Client: I am looking at the surface that a 72-residue minibinder covers on a DUF6795 domain-containing protein from Vibrio: a patch of strands edged by loops, with greasy, polar and charged side chains mixed together.
Target sequence: MKGTLVLDQRPLENLTVYLEANFLKNTYKRSSSTNELGEFHFKPVIHSQKFKEFALNQTYSYIGIYTYINEKKKYIWESQLNYVSPPIFIEDNLSNLYCELEDTEFRYFFKNINLENARDLMVVSSCNLNGFLYKRYFS
Starting binder sequence: MELKFGKTVIIKGKDLPEFIKEHNLTPYESDRPGINVKWYKAKDGSAVVLFYDPDDLDSPVDINYIPDELLQ

Backbone model:
């Protein structure tokens, strides 16, 4: 996972970014710091073969990437999904996030291509995401 | 409709109360995060998680059954 954080279009250097992932009984917590270009990354272990082992089992998964701006939590990415196999939109977006933290968080909705008539998959993010059907701001 | 692991049940939001009653689901507070999810216990102690749109309660609800041994 990697991305770039800006505030009013200026890179945010030395900002701590937190990752929390929950997948059934497994929980992962990590942090990373942004460089002089506002860039952060996390090791790809979050997208391991264990995640893919549950590709056909529709369950529950959580991915939360966030930071703090003026002591307020800001979500780079928050998703609660009904399957553990990462869809292509998760991999594509999580590999190249660009986030203006001056902006409000949006609710992005993606087509669930694996289940007929299923609800759209929701992601909360302050970043520019690609491949969504529509977006709504917050609550 | 049958609740089993690995099969998502999809219902209309308006049908949720009848589904809860039919399967004897009891709501509980999970420490697993999410504003678009609700957690229930089935009679056998397994979890049932609902995915829904909190801004449109008539929209479809996706329902997954998760055996307790996968959560503990």
């Amino acid at each position: 996972m990697k991305g770039t954080l800006v505030l009013d279009q200026r890179p945010l250097e030395n900002l701590t970014v937190y990752l929390e992932a929950n997948f059934l009984k497994n929980t992962y917590k990590r942090s990373s710091s942004t460089n002089e270009l506002g860039e952060f990354h996390f090791k790809p272990v979050i997208h391991s073969q264990k995640f893919k082992e549950f590709a056909l089992n529709q369950t529950y998964s959580y991915i939360g990437i966030y930071t703090y701006i003026n002591e307020k939590k800001k979500y780079i990415w928050e998703s609660q999904l009904n399957y553990v196999s990462p869809p292509i939109f998760i991999e594509d977006n999580l590999s190249n996030l660009y986030c203006e933290l001056e902006d409000t968080e949006f609710r992005y909705f993606f087509k669930n291509i694996n289940l007929e008539n299923a609800r759209d998959l929701m992601v909360v993010s302050s970043c520019n995401l690609n491949g969504f059907l529509y977006k709504r701001y917050f609550s | 409709m049958e609740l089993k692991f690995g099969k998502t049940v999809i219902i209309k939001g308006k049908d949720l109360p009848e589904f809860i009653k039919e399967h004897n689901l009891t709501p509980y507070e999970s420490d697993r995060p999410g504003i678009n999810v609700k957690w229930y216990k089935a009679k056998d102690g397994s979890a049932v998680v609902l995915f829904y749109d909190p801004d449109d309660l008539d929209s479809p609800v996706d329902i997954n059954y998760i055996p307790d041994e996968l959560l503990q």

Consultant: In the starting model, the target offers Leu24, Thr59 and Tyr60 to one side, Gln80 and Asn82 in the middle, and Ala118 and Arg119 on a far loop. The binder meets them mainly with its strands and the loops between. Every structure here is a computer model, and every binding outcome is a prediction scored from such models, not a measurement.

Client: Start with the binder's Pro60, on a strand beside the target's Arg119. Does P60I render the binder less effective at binding the target?

Consultant: No; the design is predicted to be about equally effective, so the parent sequence stays as it was. Pro60 makes a backbone hydrogen bond to Arg119, while Ile60 rests its side chain against that residue instead. Binder residues Asn64 and Ile66 lose packing on Thr59. One contact with Arg119 has probably stood in for another.

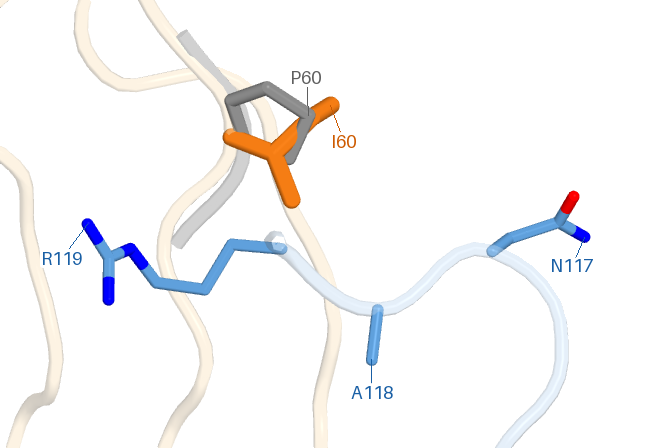
P60I, with the old side chain in gray, the new one in orange and target residues Asn117, Ala118 and Arg119 in blue. Dashes in these pictures mark polar contacts in a single prediction; the text counts only contacts that most of the models share.

Client: Now the binder's Tyr52, in a loop. Tell me what Y52N does to affinity for the target.

Consultant: It is predicted to raise it, plainly, and this design becomes the parent sequence. Tyr52 only grazes Arg119. Asn52 packs against Phe109 and Arg119, hydrogen-bonds to Arg119, and reaches the backbone of Asp120 with its side chain. A compact polar group probably suits this polar corner better than a large ring. Elsewhere, the binder's Pro33 also gains contact with Glu20 and Asn22.

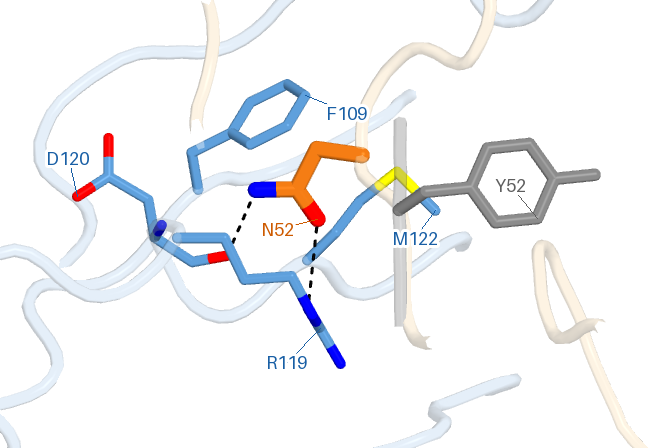
Y52N near target residues Phe109, Arg119, Asp120 and Met122, with the old binder laid onto the new pose.

Client: Pro33 sits in a loop against the target's Glu20, Asn22 and Tyr62, and Asn64 lies on a strand against Gln58. If we swap in the P33V/N64W variant, does the binder hold onto the target any differently?

Consultant: Yes, it is predicted to lose hold by a wide margin, so the parent sequence is kept. Val33 keeps Tyr62 and gains a backbone hydrogen bond to Tyr60, but leaves Glu20 and Asn22. Trp64 touches far more than Asn64 did: Leu24, Gln58, Thr59, Tyr60 and Asn82. Those added contacts don't explain so large a drop, and the two swaps can't be judged separately.

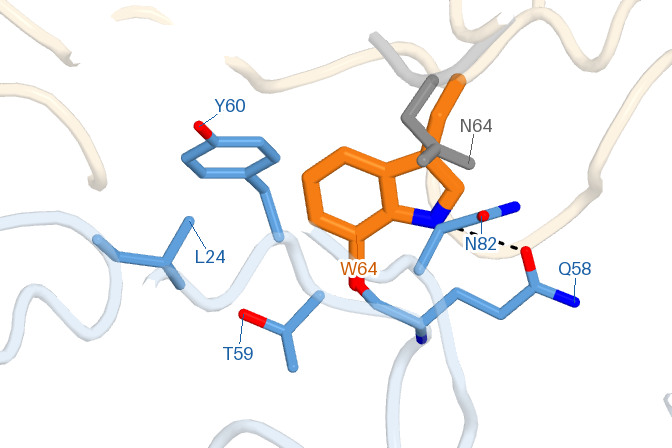
N64W, one of the two swaps in this design, near target residues Leu24, Gln58, Thr59, Tyr60 and Asn82.

Client: I would be grateful to learn whether the F51P variant, which changes a binder loop residue near Arg119, is expected to keep, gain or lose binding to the target.

Consultant: It is likely to lose binding, and heavily; the parent sequence stands. Phe51 has only a glancing contact with Arg119, and Pro51 has no lasting one. The wider change is next door, where the binder's Leu50 comes away from Gln80 and Asn82 and Ile10 from Asn117. Removing a bulky aromatic may therefore disturb its neighbors more than it costs in direct contact.

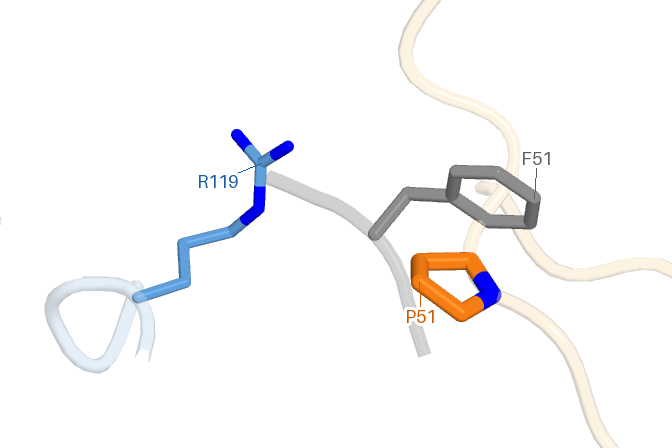
F51P, with target residue Arg119.

Client: Back to position 52, this time paired with Leu71, near the binder's tail. What is the expected binding outcome of N52D/L71A?

Consultant: Probably diminished binding, so the parent sequence remains. Asp52 still packs on Arg119 but loses both of Asn52's hydrogen bonds and its contact with Phe109. An acid beside an arginine sounds attractive, yet no salt bridge forms in the model. Leu71 brushes Leu24, Lys25 and Tyr60, whereas Ala71 settles on Lys25 alone. The lost hydrogen bonds are a likely part of the cost, though the swaps came together.

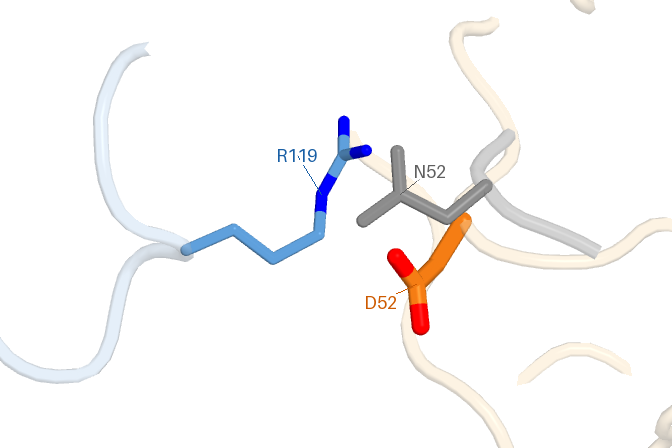
N52D beside target residue Arg119, with the old binder laid onto the new pose.

Client: Val37 is on a binder strand, against the target's Gln80. When you have a moment, I would like to know how the V37E/L71E variant compares with the parent sequence in its affinity for the target.

Consultant: It is predicted to fall short, and the parent sequence is retained. Glu37 merely skims Gln80, where Val37 packed firmly, and Glu71 finds no stable partner at all. Pro33 also comes away from Glu20, Asn22 and Tyr62. Two acids with no positive partner in the model are probably a poor exchange for two greasy side chains, but their shares can't be separated.

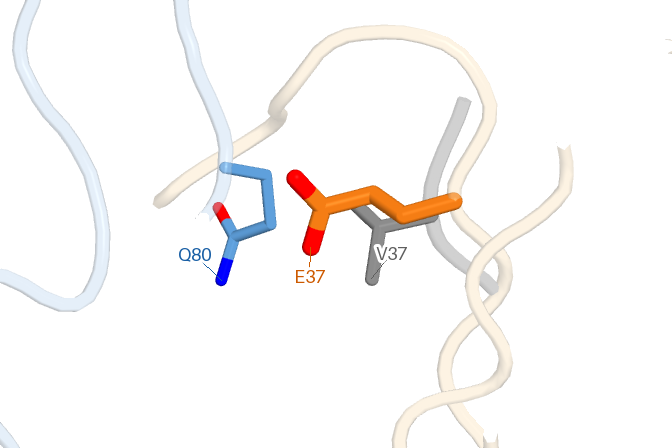
V37E, with target residue Gln80.

Client: Does N64R/L70V render the binder less effective at binding the target? Leu70 is in the tail, paired with Lys25.

Consultant: Yes, it is predicted to be less effective, so the parent sequence carries on. Arg64 looks productive: its side chain hydrogen-bonds to the backbone of Asn57 and Gln58, and it packs on Gln58 and Asn82. Val70 packs on Leu24 but gives up Leu70's backbone-to-backbone hydrogen bond with Lys25. The binder's Leu50 and Asp62 both lose packing on Asn82. These mixed contacts don't settle which swap does the harm.

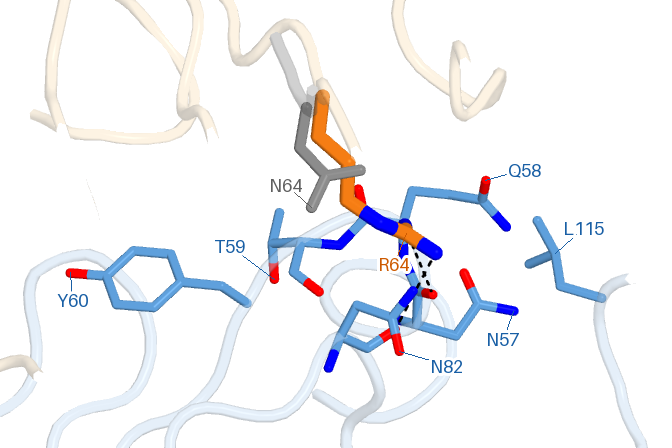
N64R among target residues Asn57, Gln58, Thr59, Tyr60, Asn82 and Leu115.

Client: Tell me what V37I/Q72E does to affinity for the target. Gln72 is the binder's last residue and hardly meets Lys25.

Consultant: It is predicted to raise it, plainly, and this design takes over as the parent sequence. Ile37 packs on both Tyr60 and Gln80, where Val37 had only Gln80; its extra bulk probably helps it fill that spot. Glu72 makes a backbone hydrogen bond to Lys25, while Leu70 loses its own. Ile35 gains a backbone hydrogen bond to Gln80, and Asn64 regains Thr59. Neither swap can claim the gain alone.

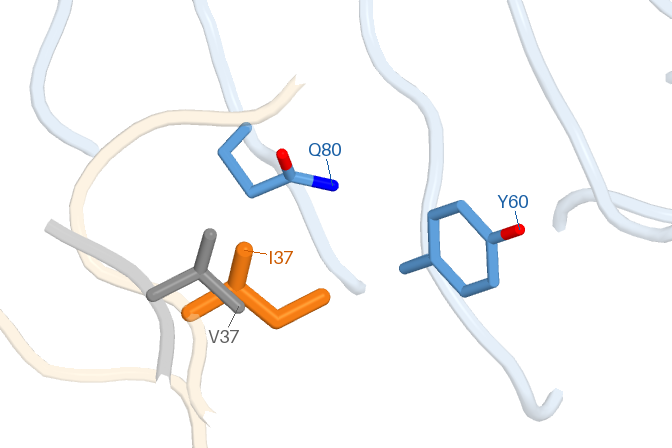
V37I, with target residues Tyr60 and Gln80.

Client: The binder's Arg32, in a loop, packs on Asn22 and hydrogen-bonds to Tyr60 and to the backbone of Leu24. If we swap in the R32E variant, does the binder hold onto the target any differently?

Consultant: Yes, it is predicted to lose hold, and the parent sequence doesn't change. Glu32 hydrogen-bonds to Asn22 and packs on Lys25, but the links to Leu24 and Tyr60 are gone. The shorter, acidic side chain probably can't replace all that the arginine does. The binder's Ile35 also loses packing on Gln80, and Asn64 on Thr59.

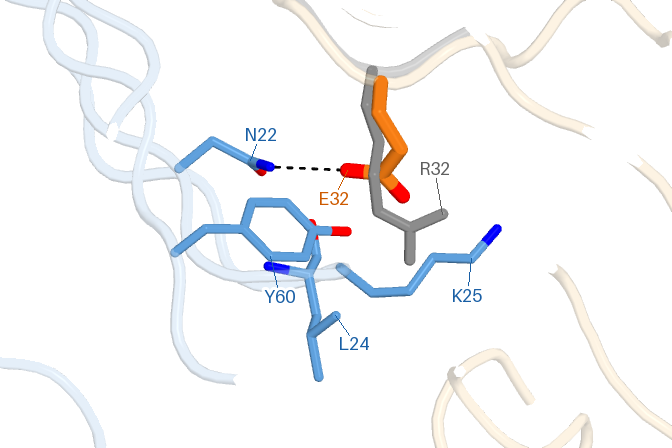
R32E near target residues Asn22, Leu24, Lys25 and Tyr60.

Client: Asn36 is a binder loop residue that just reaches Met122. I would be grateful to learn whether the N36V variant is expected to keep, gain or lose binding to the target.

Consultant: It is likely to lose binding, by a large margin, so the parent sequence holds. The model can't place this variant reliably on the target, so there are no new contacts to read. Asn36 itself touches little, and its contacts don't explain why the change should matter so much.

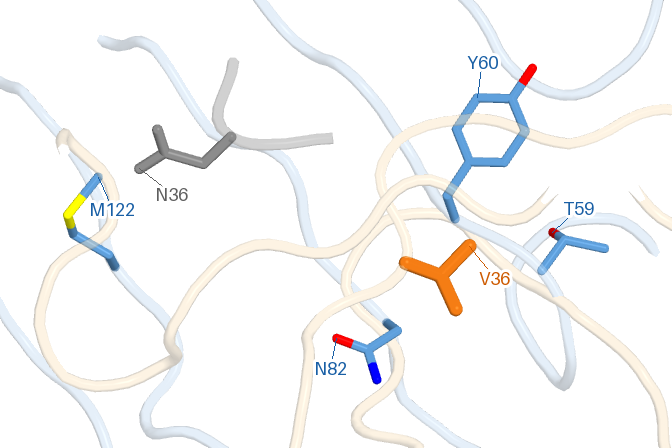
N36V near target residues Thr59, Tyr60, Asn82 and Met122, with the variant laid onto the earlier design's pose.

Client: In the current parent sequence, Pro60 packs on Ala118 and Arg119. What is the expected binding outcome of P60M?

Consultant: Probably much diminished binding; the parent sequence is unchanged. Met60 makes a backbone hydrogen bond to Arg119, but its side chain packs on neither residue. Phe51 gains Gln80 and Asn82, while Ile35 loses both its packing on Gln80 and its backbone hydrogen bond there. Lost packing on the Ala118 and Arg119 loop is a plausible part of the cost.

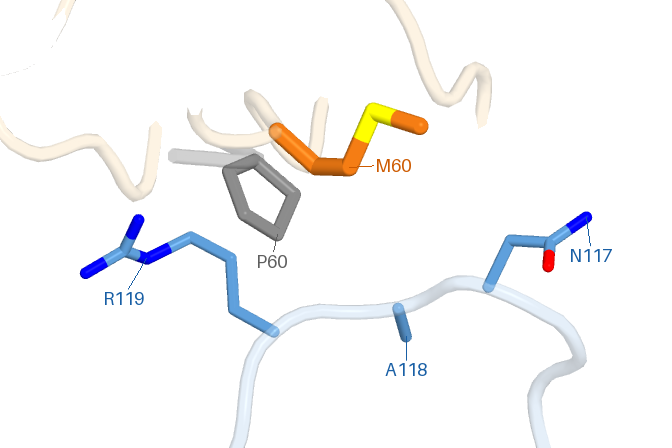
P60M, with target residues Asn117, Ala118 and Arg119.

Client: Ile10 and Leu50 are both on binder strands. Ile10 packs on Asn117 and Ala118, and Leu50 on Tyr60, Gln80, Asn82 and Arg119. When you have a moment, I would like to know how the I10V/L50E variant compares with the parent sequence in its affinity for the target.

Consultant: It is predicted to fall short, so the parent sequence stays. Val10 keeps Ala118 but loses Asn117. Glu50 forms a salt bridge with Arg119, yet gives up Tyr60, Gln80 and Asn82. One charged pair probably doesn't repay that much lost packing, though the smaller Val10 may contribute too.

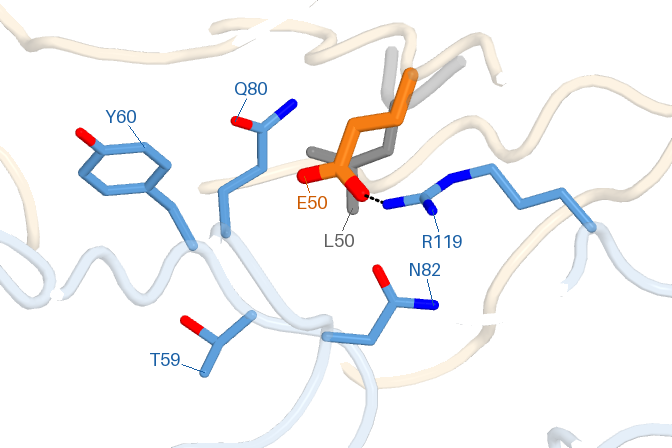
L50E among target residues Thr59, Tyr60, Gln80, Asn82 and Arg119.

Client: Does L70F render the binder less effective at binding the target?

Consultant: Yes, it is predicted to be less effective, and the parent sequence remains in place. Locally, the swap looks good: Phe70 packs on Leu24 and makes a backbone-to-backbone hydrogen bond with Lys25, where Leu70 only skirts both. But Arg32 loses packing on Asn22, and Ile35 lets go of Gln80. The larger ring may cost more among its neighbors than it earns itself.

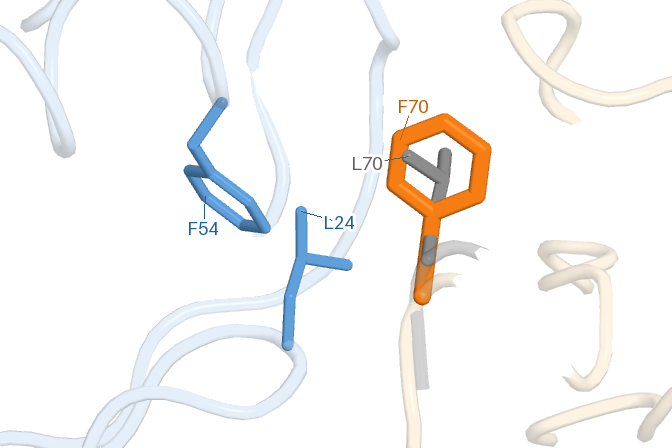
L70F, with target residues Leu24 and Phe54.

Client: Tell me what F51Y/P60E does to affinity for the target.

Consultant: It is predicted to lower it greatly, so the parent sequence is kept. The model gives no dependable placement for this variant, so neither Tyr51 nor Glu60 has contacts worth interpreting. An acid near Arg119 might seem a natural match, but the prediction gives it no support. Nor can the fault be assigned to one swap.

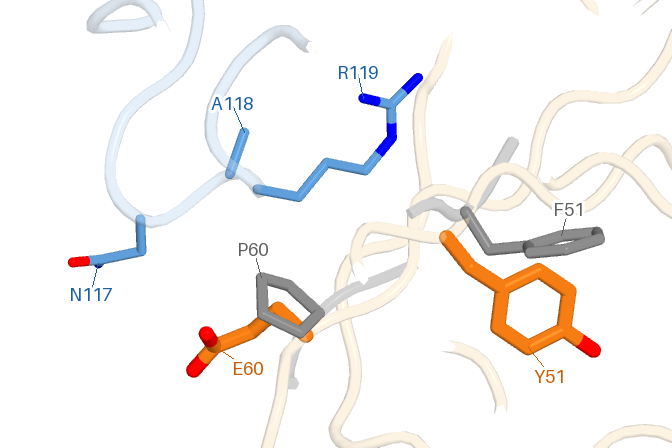
P60E and F51Y, with target residues Asn117, Ala118 and Arg119.

Client: Thr8 is a binder loop residue packed on Leu115. If we swap in the T8I/L70I variant, does the binder hold onto the target any differently?

Consultant: Yes, it is predicted to lose hold, and the parent sequence goes forward as before. Ile8 reaches Gln58 and Asn82 as well as Leu115, and Ile70 packs on Leu24. Against that, Asp62 loses Ala118, and Asn64 loses its side-chain hydrogen bond to the backbone of Thr59. Greasy bulk gains contacts here without a predicted benefit, and the pair hides which swap is responsible.

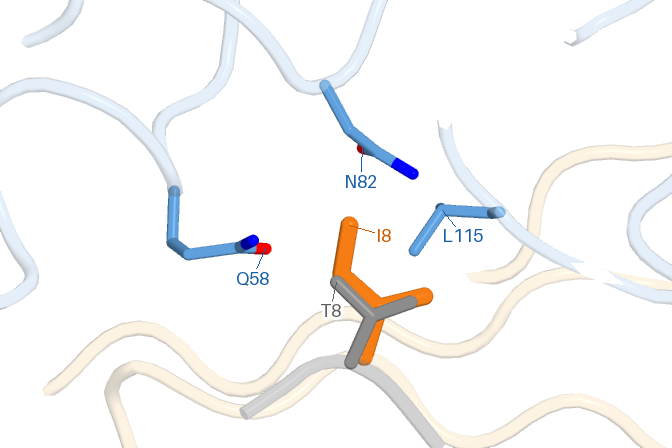
T8I, with target residues Gln58, Asn82 and Leu115.

Client: I would be grateful to learn whether the I37S/P60Q variant is expected to keep, gain or lose binding to the target.

Consultant: It is likely to lose binding, heavily, so the parent sequence stands. Ser37 hydrogen-bonds to Gln80 but no longer packs on it or on Tyr60. Gln60 hydrogen-bonds to the backbone of Asn117 through its side chain, and keeps Arg119. Ile10 loses Ala118, and Leu50 loses Gln80. Trading greasy packing for a small polar group at 37 probably hurts, but Gln60 may share the blame.

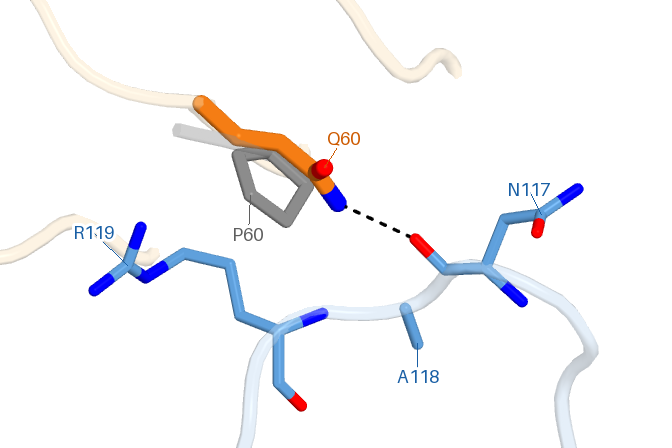
P60Q, with target residues Asn117, Ala118 and Arg119.

Client: What is the expected binding outcome of R32Y/P33D, two neighboring loop swaps?

Consultant: Probably much diminished binding; the parent sequence is still the one to build on. No trustworthy pose emerges, so the new side chains can't be read. What is at stake is clear from the parent: Arg32's hydrogen bonds to Tyr60 and the Leu24 backbone, and Pro33's packing on Glu20, Asn22 and Tyr62. Asp33 would also put a negative charge near Glu20, which is probably unfavorable.

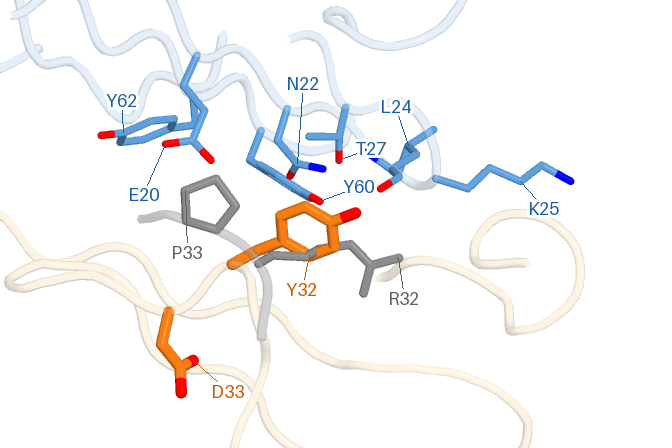
R32Y and P33D near target residues Glu20, Asn22, Leu24, Lys25, Thr27, Tyr60 and Tyr62, with the variant laid onto the earlier design's pose.

Client: When you have a moment, I would like to know how the I10E/L50I variant compares with the parent sequence in its affinity for the target.

Consultant: It is predicted to fall far short, and the parent sequence is not replaced. The whole binder shifts on the target. Glu10 barely meets Asn117 and Ala118, and Ile50 has no lasting contact. Thr8 loses Leu115, and Arg32 loses the Leu24 backbone. A charge in place of greasy Ile10 is a likely problem, but the shift and the pairing leave Ile50's part unclear.

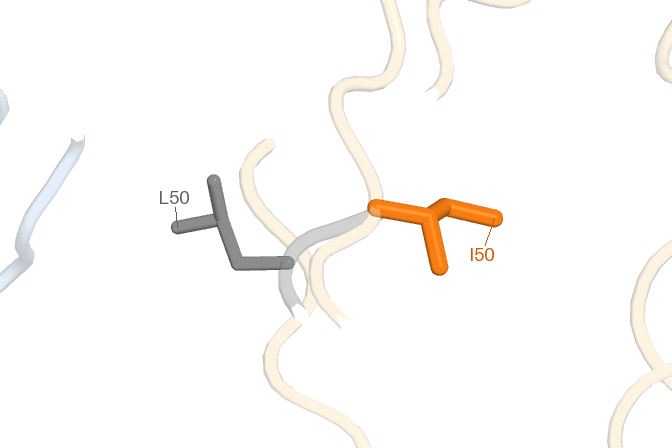
L50I, with the old binder laid onto the new pose and no target residue close enough to be drawn.

Client: Which design is the overall best, then?

Consultant: The one carrying Y52N, V37I and Q72E, predicted to bind far better than the starting design.
Final binder sequence: MELKFGKTVIIKGKDLPEFIKEHNLTPYESDRPGINIKWYKAKDGSAVVLFNDPDDLDSPVDINYIPDELLE

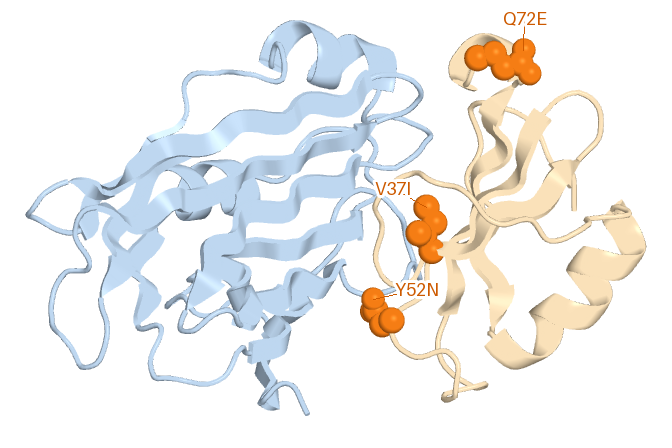
The whole final complex, with the target in pale blue, the binder in pale orange and the side chains that differ from the start as orange spheres.

Client: What does this target want from a binder?

Consultant: The predictions favor a greasy center. Position 37 should be aliphatic, with isoleucine best so far against Tyr60 and Gln80; glutamate and serine both fared worse there, though always alongside another swap. Leucine at 50 and isoleucine at 10 are worth keeping, since every pair that changed them lost ground.

Around that center, the side chains need to be more specific. Asparagine at 52 has the clearest support, because it won alone by engaging Arg119 and the Asp120 backbone. Arginine at 32 is favored over glutamate for its links to Leu24 and Tyr60. Keep Asn36 and Phe51 too: replacing either one alone was costly, even though they touch little. Proline at 60 is the safe choice; isoleucine matched it in the starting design, but methionine did badly. Leucine at 70 also beat phenylalanine directly.

Evidence is thinner for Pro33, Asn64, Thr8 and Leu71, which were changed only in losing pairs, and for Glu72, which arrived with Ile37. Above all, avoid placing acids by charge alone. Near Arg119, aspartate at 52 and glutamate at 50 or 60 all came in designs predicted to be worse. And don't count new contacts as proof of progress: several swaps gained them while their neighbors, or the binding prediction, lost out.